User: My target is a bacterial RNA methyltransferase: MVYDQNLELAIDGVCNRWRGLKKKSMFGGIGYLLNGNMAFGIWQDHLVVRCGPKPYQECLEKDHTRVFDVTGRVMKGWVMVAPAGWAKTATLKAWMEIGRSFAKTLPPK

The starting nanobody is: QVQLVESGGGLVQAGGSLKVSCAASGRTSSIFAMAWFRQAPGKEREFVSGISSGGYTRYADSVKGRFTISRDNTKNTVSLQMDSLKPEDTAVYYCAAEVWDSGGDPWGSSTTYWGQGTQVTVSS

How does it sit?

Advisor: All structures and outcomes here are computed, not measured. Numbering runs sequentially along each chain, and swaps always name binder residues.

In CDR3, W107 nestles among target M26, I30, M38, W43, F68 and W78, while D105 forms salt bridges with target R50 and K109. CDR2 lies along target W43, D69 and V70, and several binder side chains surround target F27.

User: What does P106F/W107F do?

Advisor: In CDR3, P106 touches target M75 and W78, beside W107 in its hydrophobic pocket. Predicted binding is weaker. F106 shifts toward target F68 and T71, F107 reaches less of the pocket, and binder G104 loses its backbone hydrogen bond to target W78. Removing proline may reshape the loop.

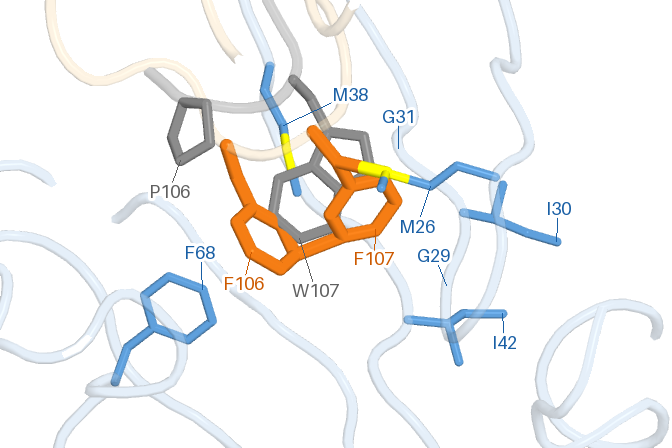
P106F/W107F near target M26, I30 and F68, with old side chains gray, new ones orange and target residues blue. Only one of the repeated predictions is pictured each time, with dashes for its possible hydrogen bonds; some don't hold up in repeat predictions, and the text doesn't count them.

User: And S52R/W107L?

Advisor: S52 in CDR2 hydrogen-bonds to the backbone of target V70, and W107 fills the pocket. Predicted binding is far weaker, and no reliable pose emerges, so contacts cannot explain why.

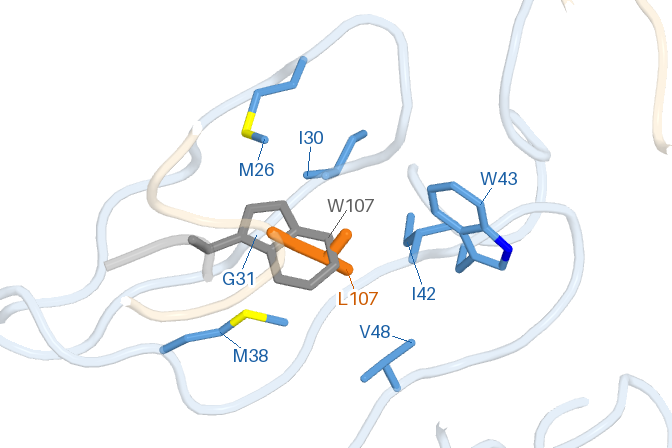
W107L among target M26, I30, M38 and W43.

User: What about Y56W/G108A?

Advisor: Y56 in CDR2 touches target W43 and V70 and hydrogen-bonds to R66 and D69; G108 in CDR3 grazes target L33. Predicted binding is stronger, making this the running best. W56 keeps the bond to target D69 and reaches H46 and M80, while A108 remains peripheral. The larger ring may cover this patch better, though neither swap is isolated.

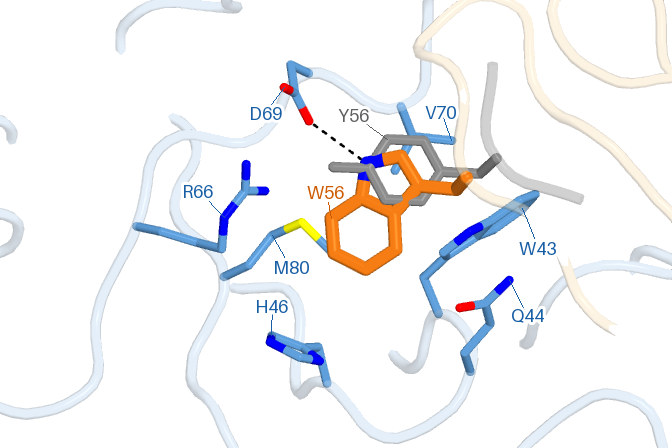
Y56W beside target W43, H46, D69 and M80.

User: How does D105I/W107F fare?

Advisor: D105 pairs with target R50 and hydrogen-bonds to the M38 backbone, near W107's pocket. This round weakens predicted binding. F107 stays in the pocket, but I105 touches only target W78, suggesting that the lost polar contacts matter.

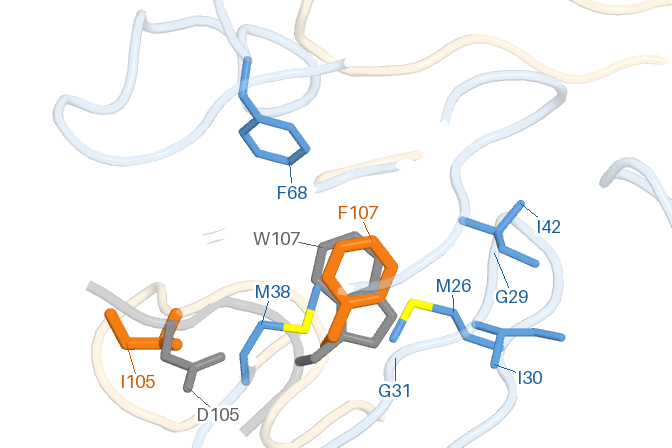
D105I/W107F with target M26, I30, M38 and F68.

User: And R58N/S102G?

Advisor: R58 in CDR2 rests against target Q44, and the backbone of S102 in CDR3 bonds to target R73. Predicted binding strengthens, and both swaps join the running best. N58 adds a hydrogen bond to the target V2 backbone, and G102 keeps the bond to R73. Either the new bond or glycine's backbone freedom could help.

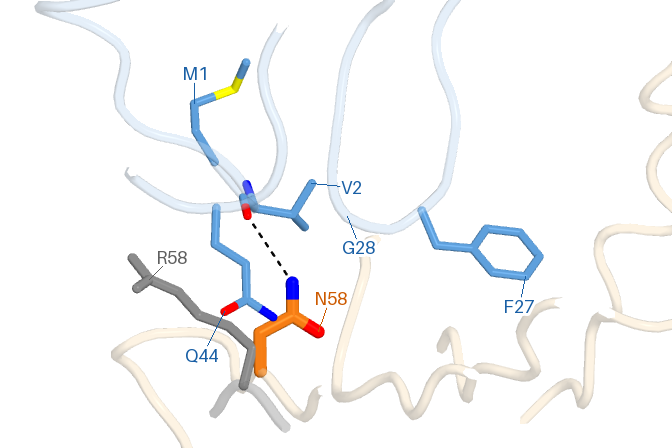
R58N near target V2 and Q44.

User: What happens with W56L/P106Y?

Advisor: W56 spans target W43, R66, V70 and M80, and P106 meets target T71, M75 and W78. Predicted binding becomes much weaker. Of those partners, L56 retains only V70 and Y106 only T71, so both probably fit less snugly.

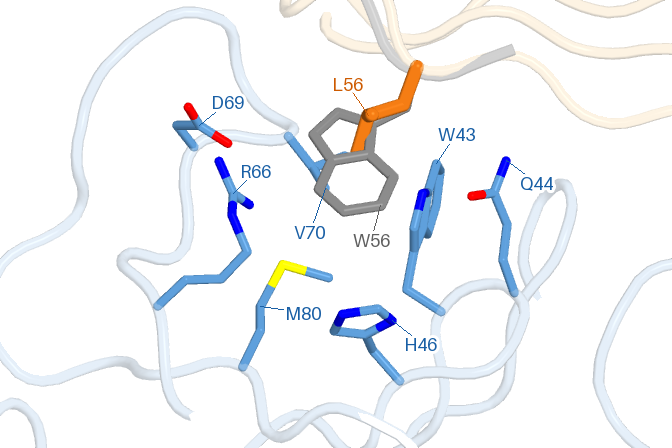
W56L beside target W43, R66, V70 and M80.

User: What about N58H/G102Y?

Advisor: N58 bonds to target V2, and G102 to target R73. The pair gives weaker predicted binding. Both new rings touch those partners without the hydrogen bonds, and binder G103 and G104 lose backbone bonds too. Tyrosine may distort this glycine-rich turn.

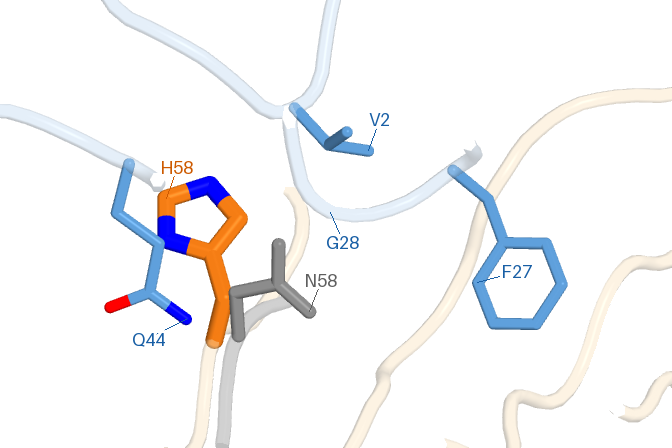
N58H near target V2, F27 and Q44.

User: And F32S/D105S?

Advisor: F32 in CDR1 contacts target M26, W43 and T71, while D105 holds target R50 and M38. Predicted binding is far weaker. S32 merely brushes target V70, and S105 touches target M38 and W78 without the salt bridge or hydrogen bond. Losing aromatic surface and charge could both contribute.

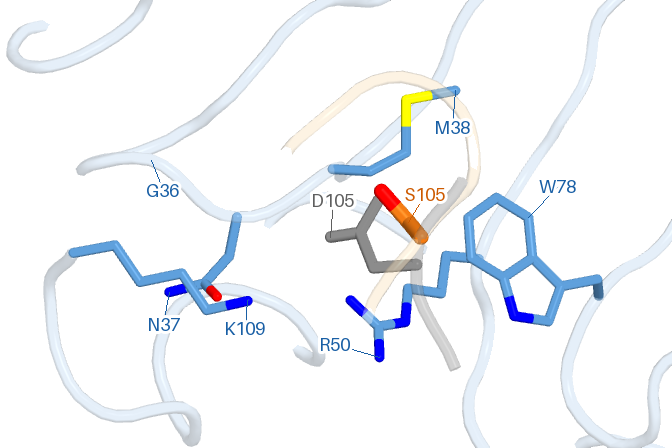
D105S beside target M38, R50, W78 and K109.

User: How about S53R/W107F?

Advisor: S53 in CDR2 only skims target V70, T71 and G72, while W107 contacts the pocket broadly. Predicted binding is stronger, and this becomes the running best. R53 lies against target T71 and G72, and F107 keeps much of the pocket and reaches target V48. Phenylalanine is evidently tolerated here, so the earlier W107F setbacks may reflect the accompanying swaps.

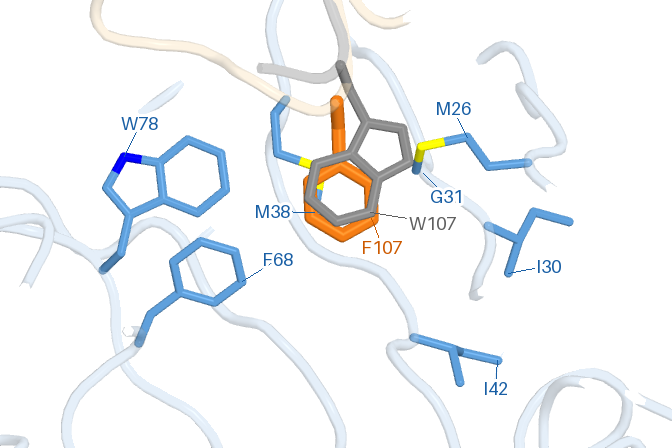
W107F among target M26, M38, F68 and W78.

User: And T57I/N58R?

Advisor: T57 in CDR2 grazes target Q44, and N58 bonds to target V2. Predicted binding is essentially unchanged, so the running best stays. I57 remains marginal, and R58 bonds to the backbones of target M1 and V2, plausibly filling asparagine's role.

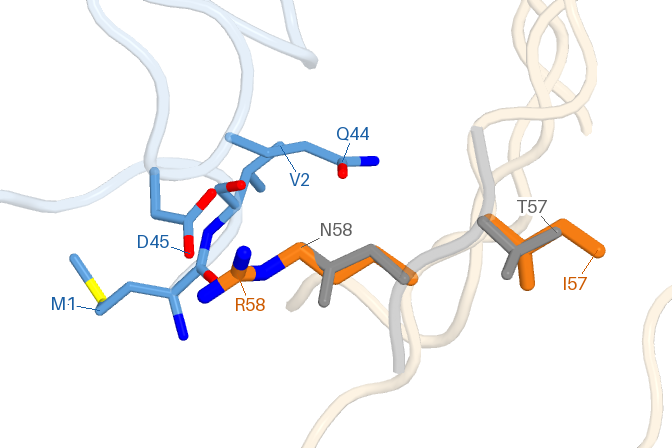
T57I/N58R near target M1, V2 and Q44.

User: What does A33R/D105G do?

Advisor: A33 in CDR1 touches target F27 and W43, and D105 pairs with target R50 and K109. Much weaker binding is predicted. R33 adds contact with target G28, but G105 forfeits both salt bridges. That loss is a likely cause, and arginine may also crowd its site.

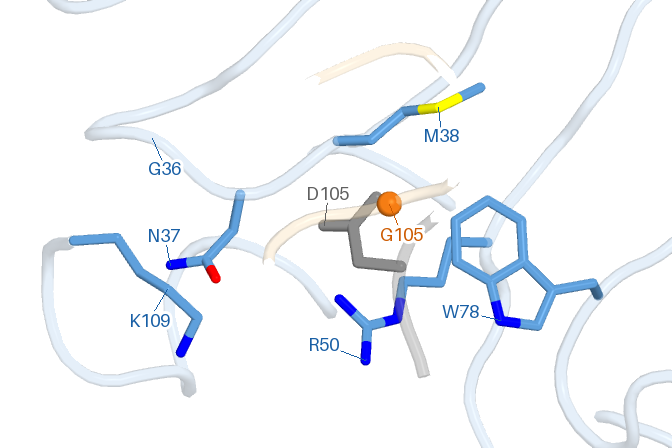
D105G beside target M38, R50 and K109.

User: And T57D/A96R?

Advisor: T57 hardly reaches target Q44, while A96, at the base of CDR3, touches target F27. Predicted binding weakens sharply. The new residues keep the same partners, but CDR3 loses bonds to target R73, W78 and K109. Arginine's bulk may displace the loop.

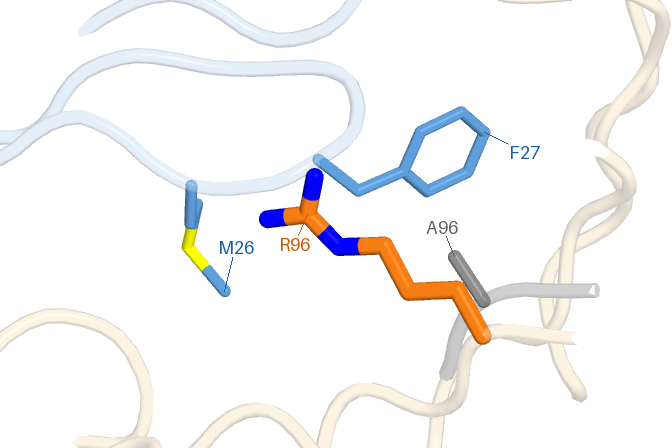
A96R near target M26 and F27.

User: What about D105S/F107Y?

Advisor: D105 makes its salt bridges, and F107 occupies the pocket. Predicted binding comes out weaker. Y107 gains a hydrogen bond to the target I42 backbone, but S105 keeps only target W78. The new bond seemingly cannot offset the missing charge.

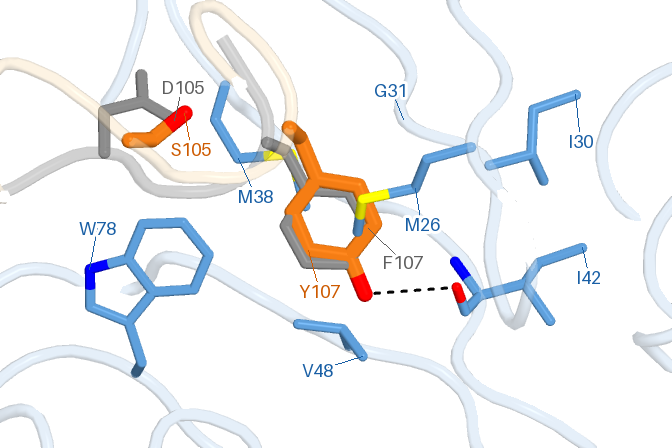
D105S/F107Y with target M38, I42, V48 and W78.

User: How does W56D/D105E fare?

Advisor: W56 covers the target W43 patch and bonds to D69; D105 engages target M38, R50 and K109. Predicted binding is far weaker. E105 preserves the polar links, while D56 pairs with target R66 but loses the ring's contacts and sits near the like-charged target D69. That points toward position 56, without isolating it.

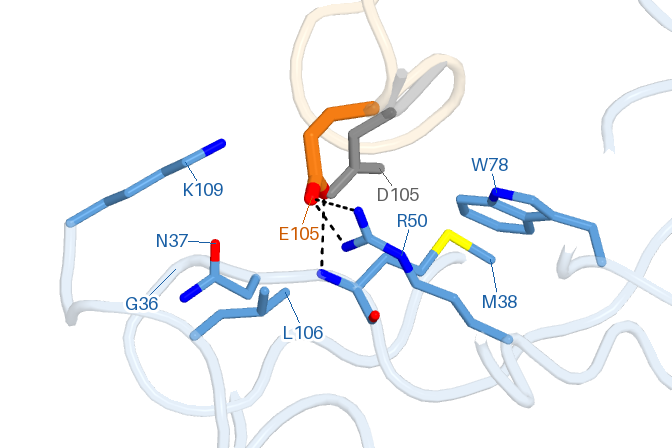
D105E beside target M38, R50 and K109.

User: And N58L/G102S?

Advisor: N58 bonds to target V2 and touches Q44, and G102 bonds to target R73. The result is much weaker predicted binding. L58 reaches target F27, G28 and W43, but S102 has no stable contact, and binder G103 and G104 lose their backbone bonds. Again, the turn may prefer glycine.

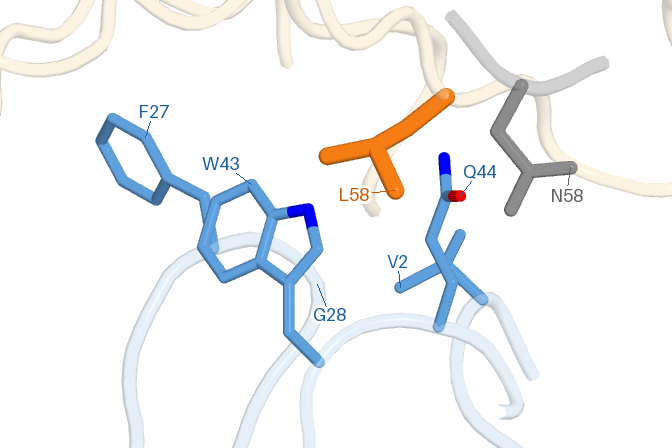
N58L near target V2, F27, W43 and Q44.

User: What happens with W56N/E98V?

Advisor: W56 covers its patch, while E98 in CDR3 touches target M26 and F27 and bonds to the F27 backbone. Predicted binding weakens. N56 makes only glancing contacts, and V98 keeps its neighbors without the bond. Either loss could be responsible.

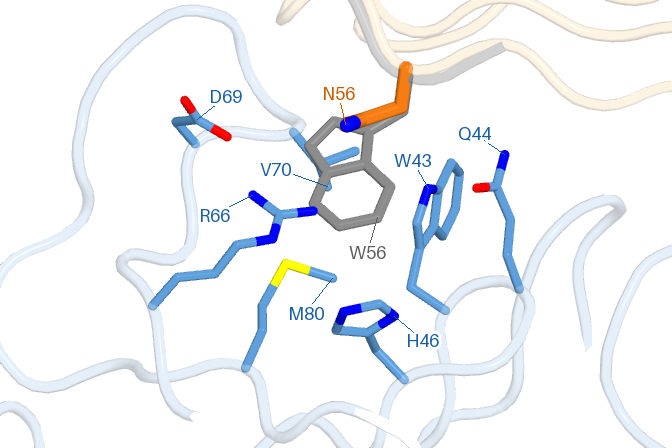
W56N beside target W43, R66, D69 and V70.

User: And A33K/S52R?

Advisor: A33 sits against target F27 and W43, and S52 bonds to target V70. Predicted binding is far weaker, with no dependable pose to interpret. Long, charged side chains may simply not fit these sites.

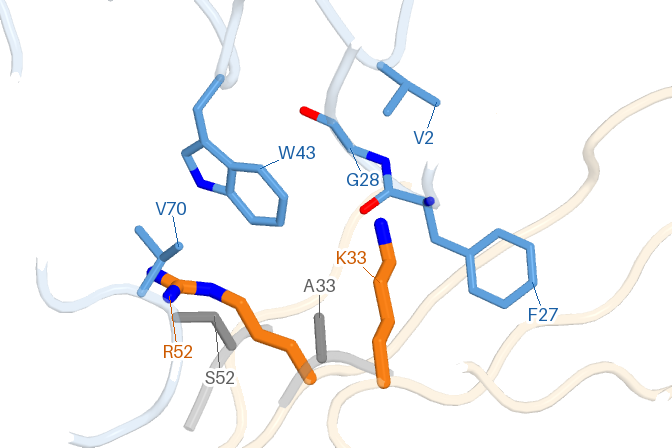
A33K/S52R near target F27, W43 and V70.

User: Which design comes out best overall?

Advisor: The one carrying S53R/Y56W/R58N/S102G/W107F/G108A, which has a confidently modelled interface and far stronger predicted binding than the start: QVQLVESGGGLVQAGGSLKVSCAASGRTSSIFAMAWFRQAPGKEREFVSGISRGGWTNYADSVKGRFTISRDNTKNTVSLQMDSLKPEDTAVYYCAAEVWDGGGDPFASSTTYWGQGTQVTVSS

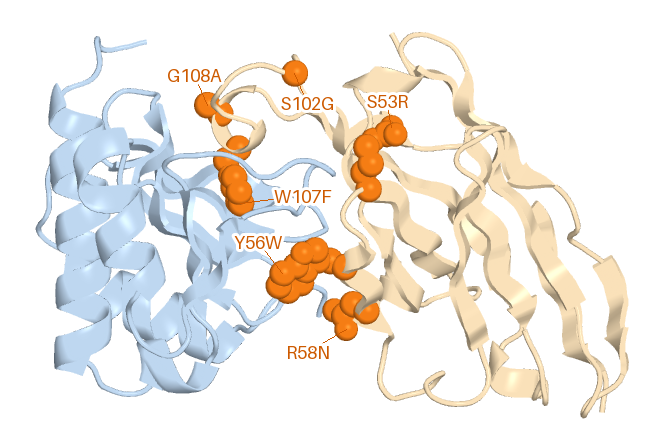
The final complex, with the target pale blue, the binder pale orange and side chains that differ from the start as orange spheres.

User: What does this target want from a binder?

Advisor: Every round pairs two swaps, so individual preferences are inferences. In the binder's CDR3, the predictions favor phenylalanine or tryptophan at 107 for the hydrophobic pocket, aspartate at 105 facing target R50 and K109, proline at 106, and glycines at 102 to 104 whose backbones bond to target R73 and W78.

In CDR2, they favor tryptophan at 56 across target W43, V70 and M80, and a hydrogen-bonding asparagine or arginine at 58. Arginine fits at 53, and CDR1's aromatic F32 seems worth keeping.

They disfavor long, positively charged residues at binder positions 33, 52 and 96, smaller nonaromatic residues at 56, and removing the negative charge at 105.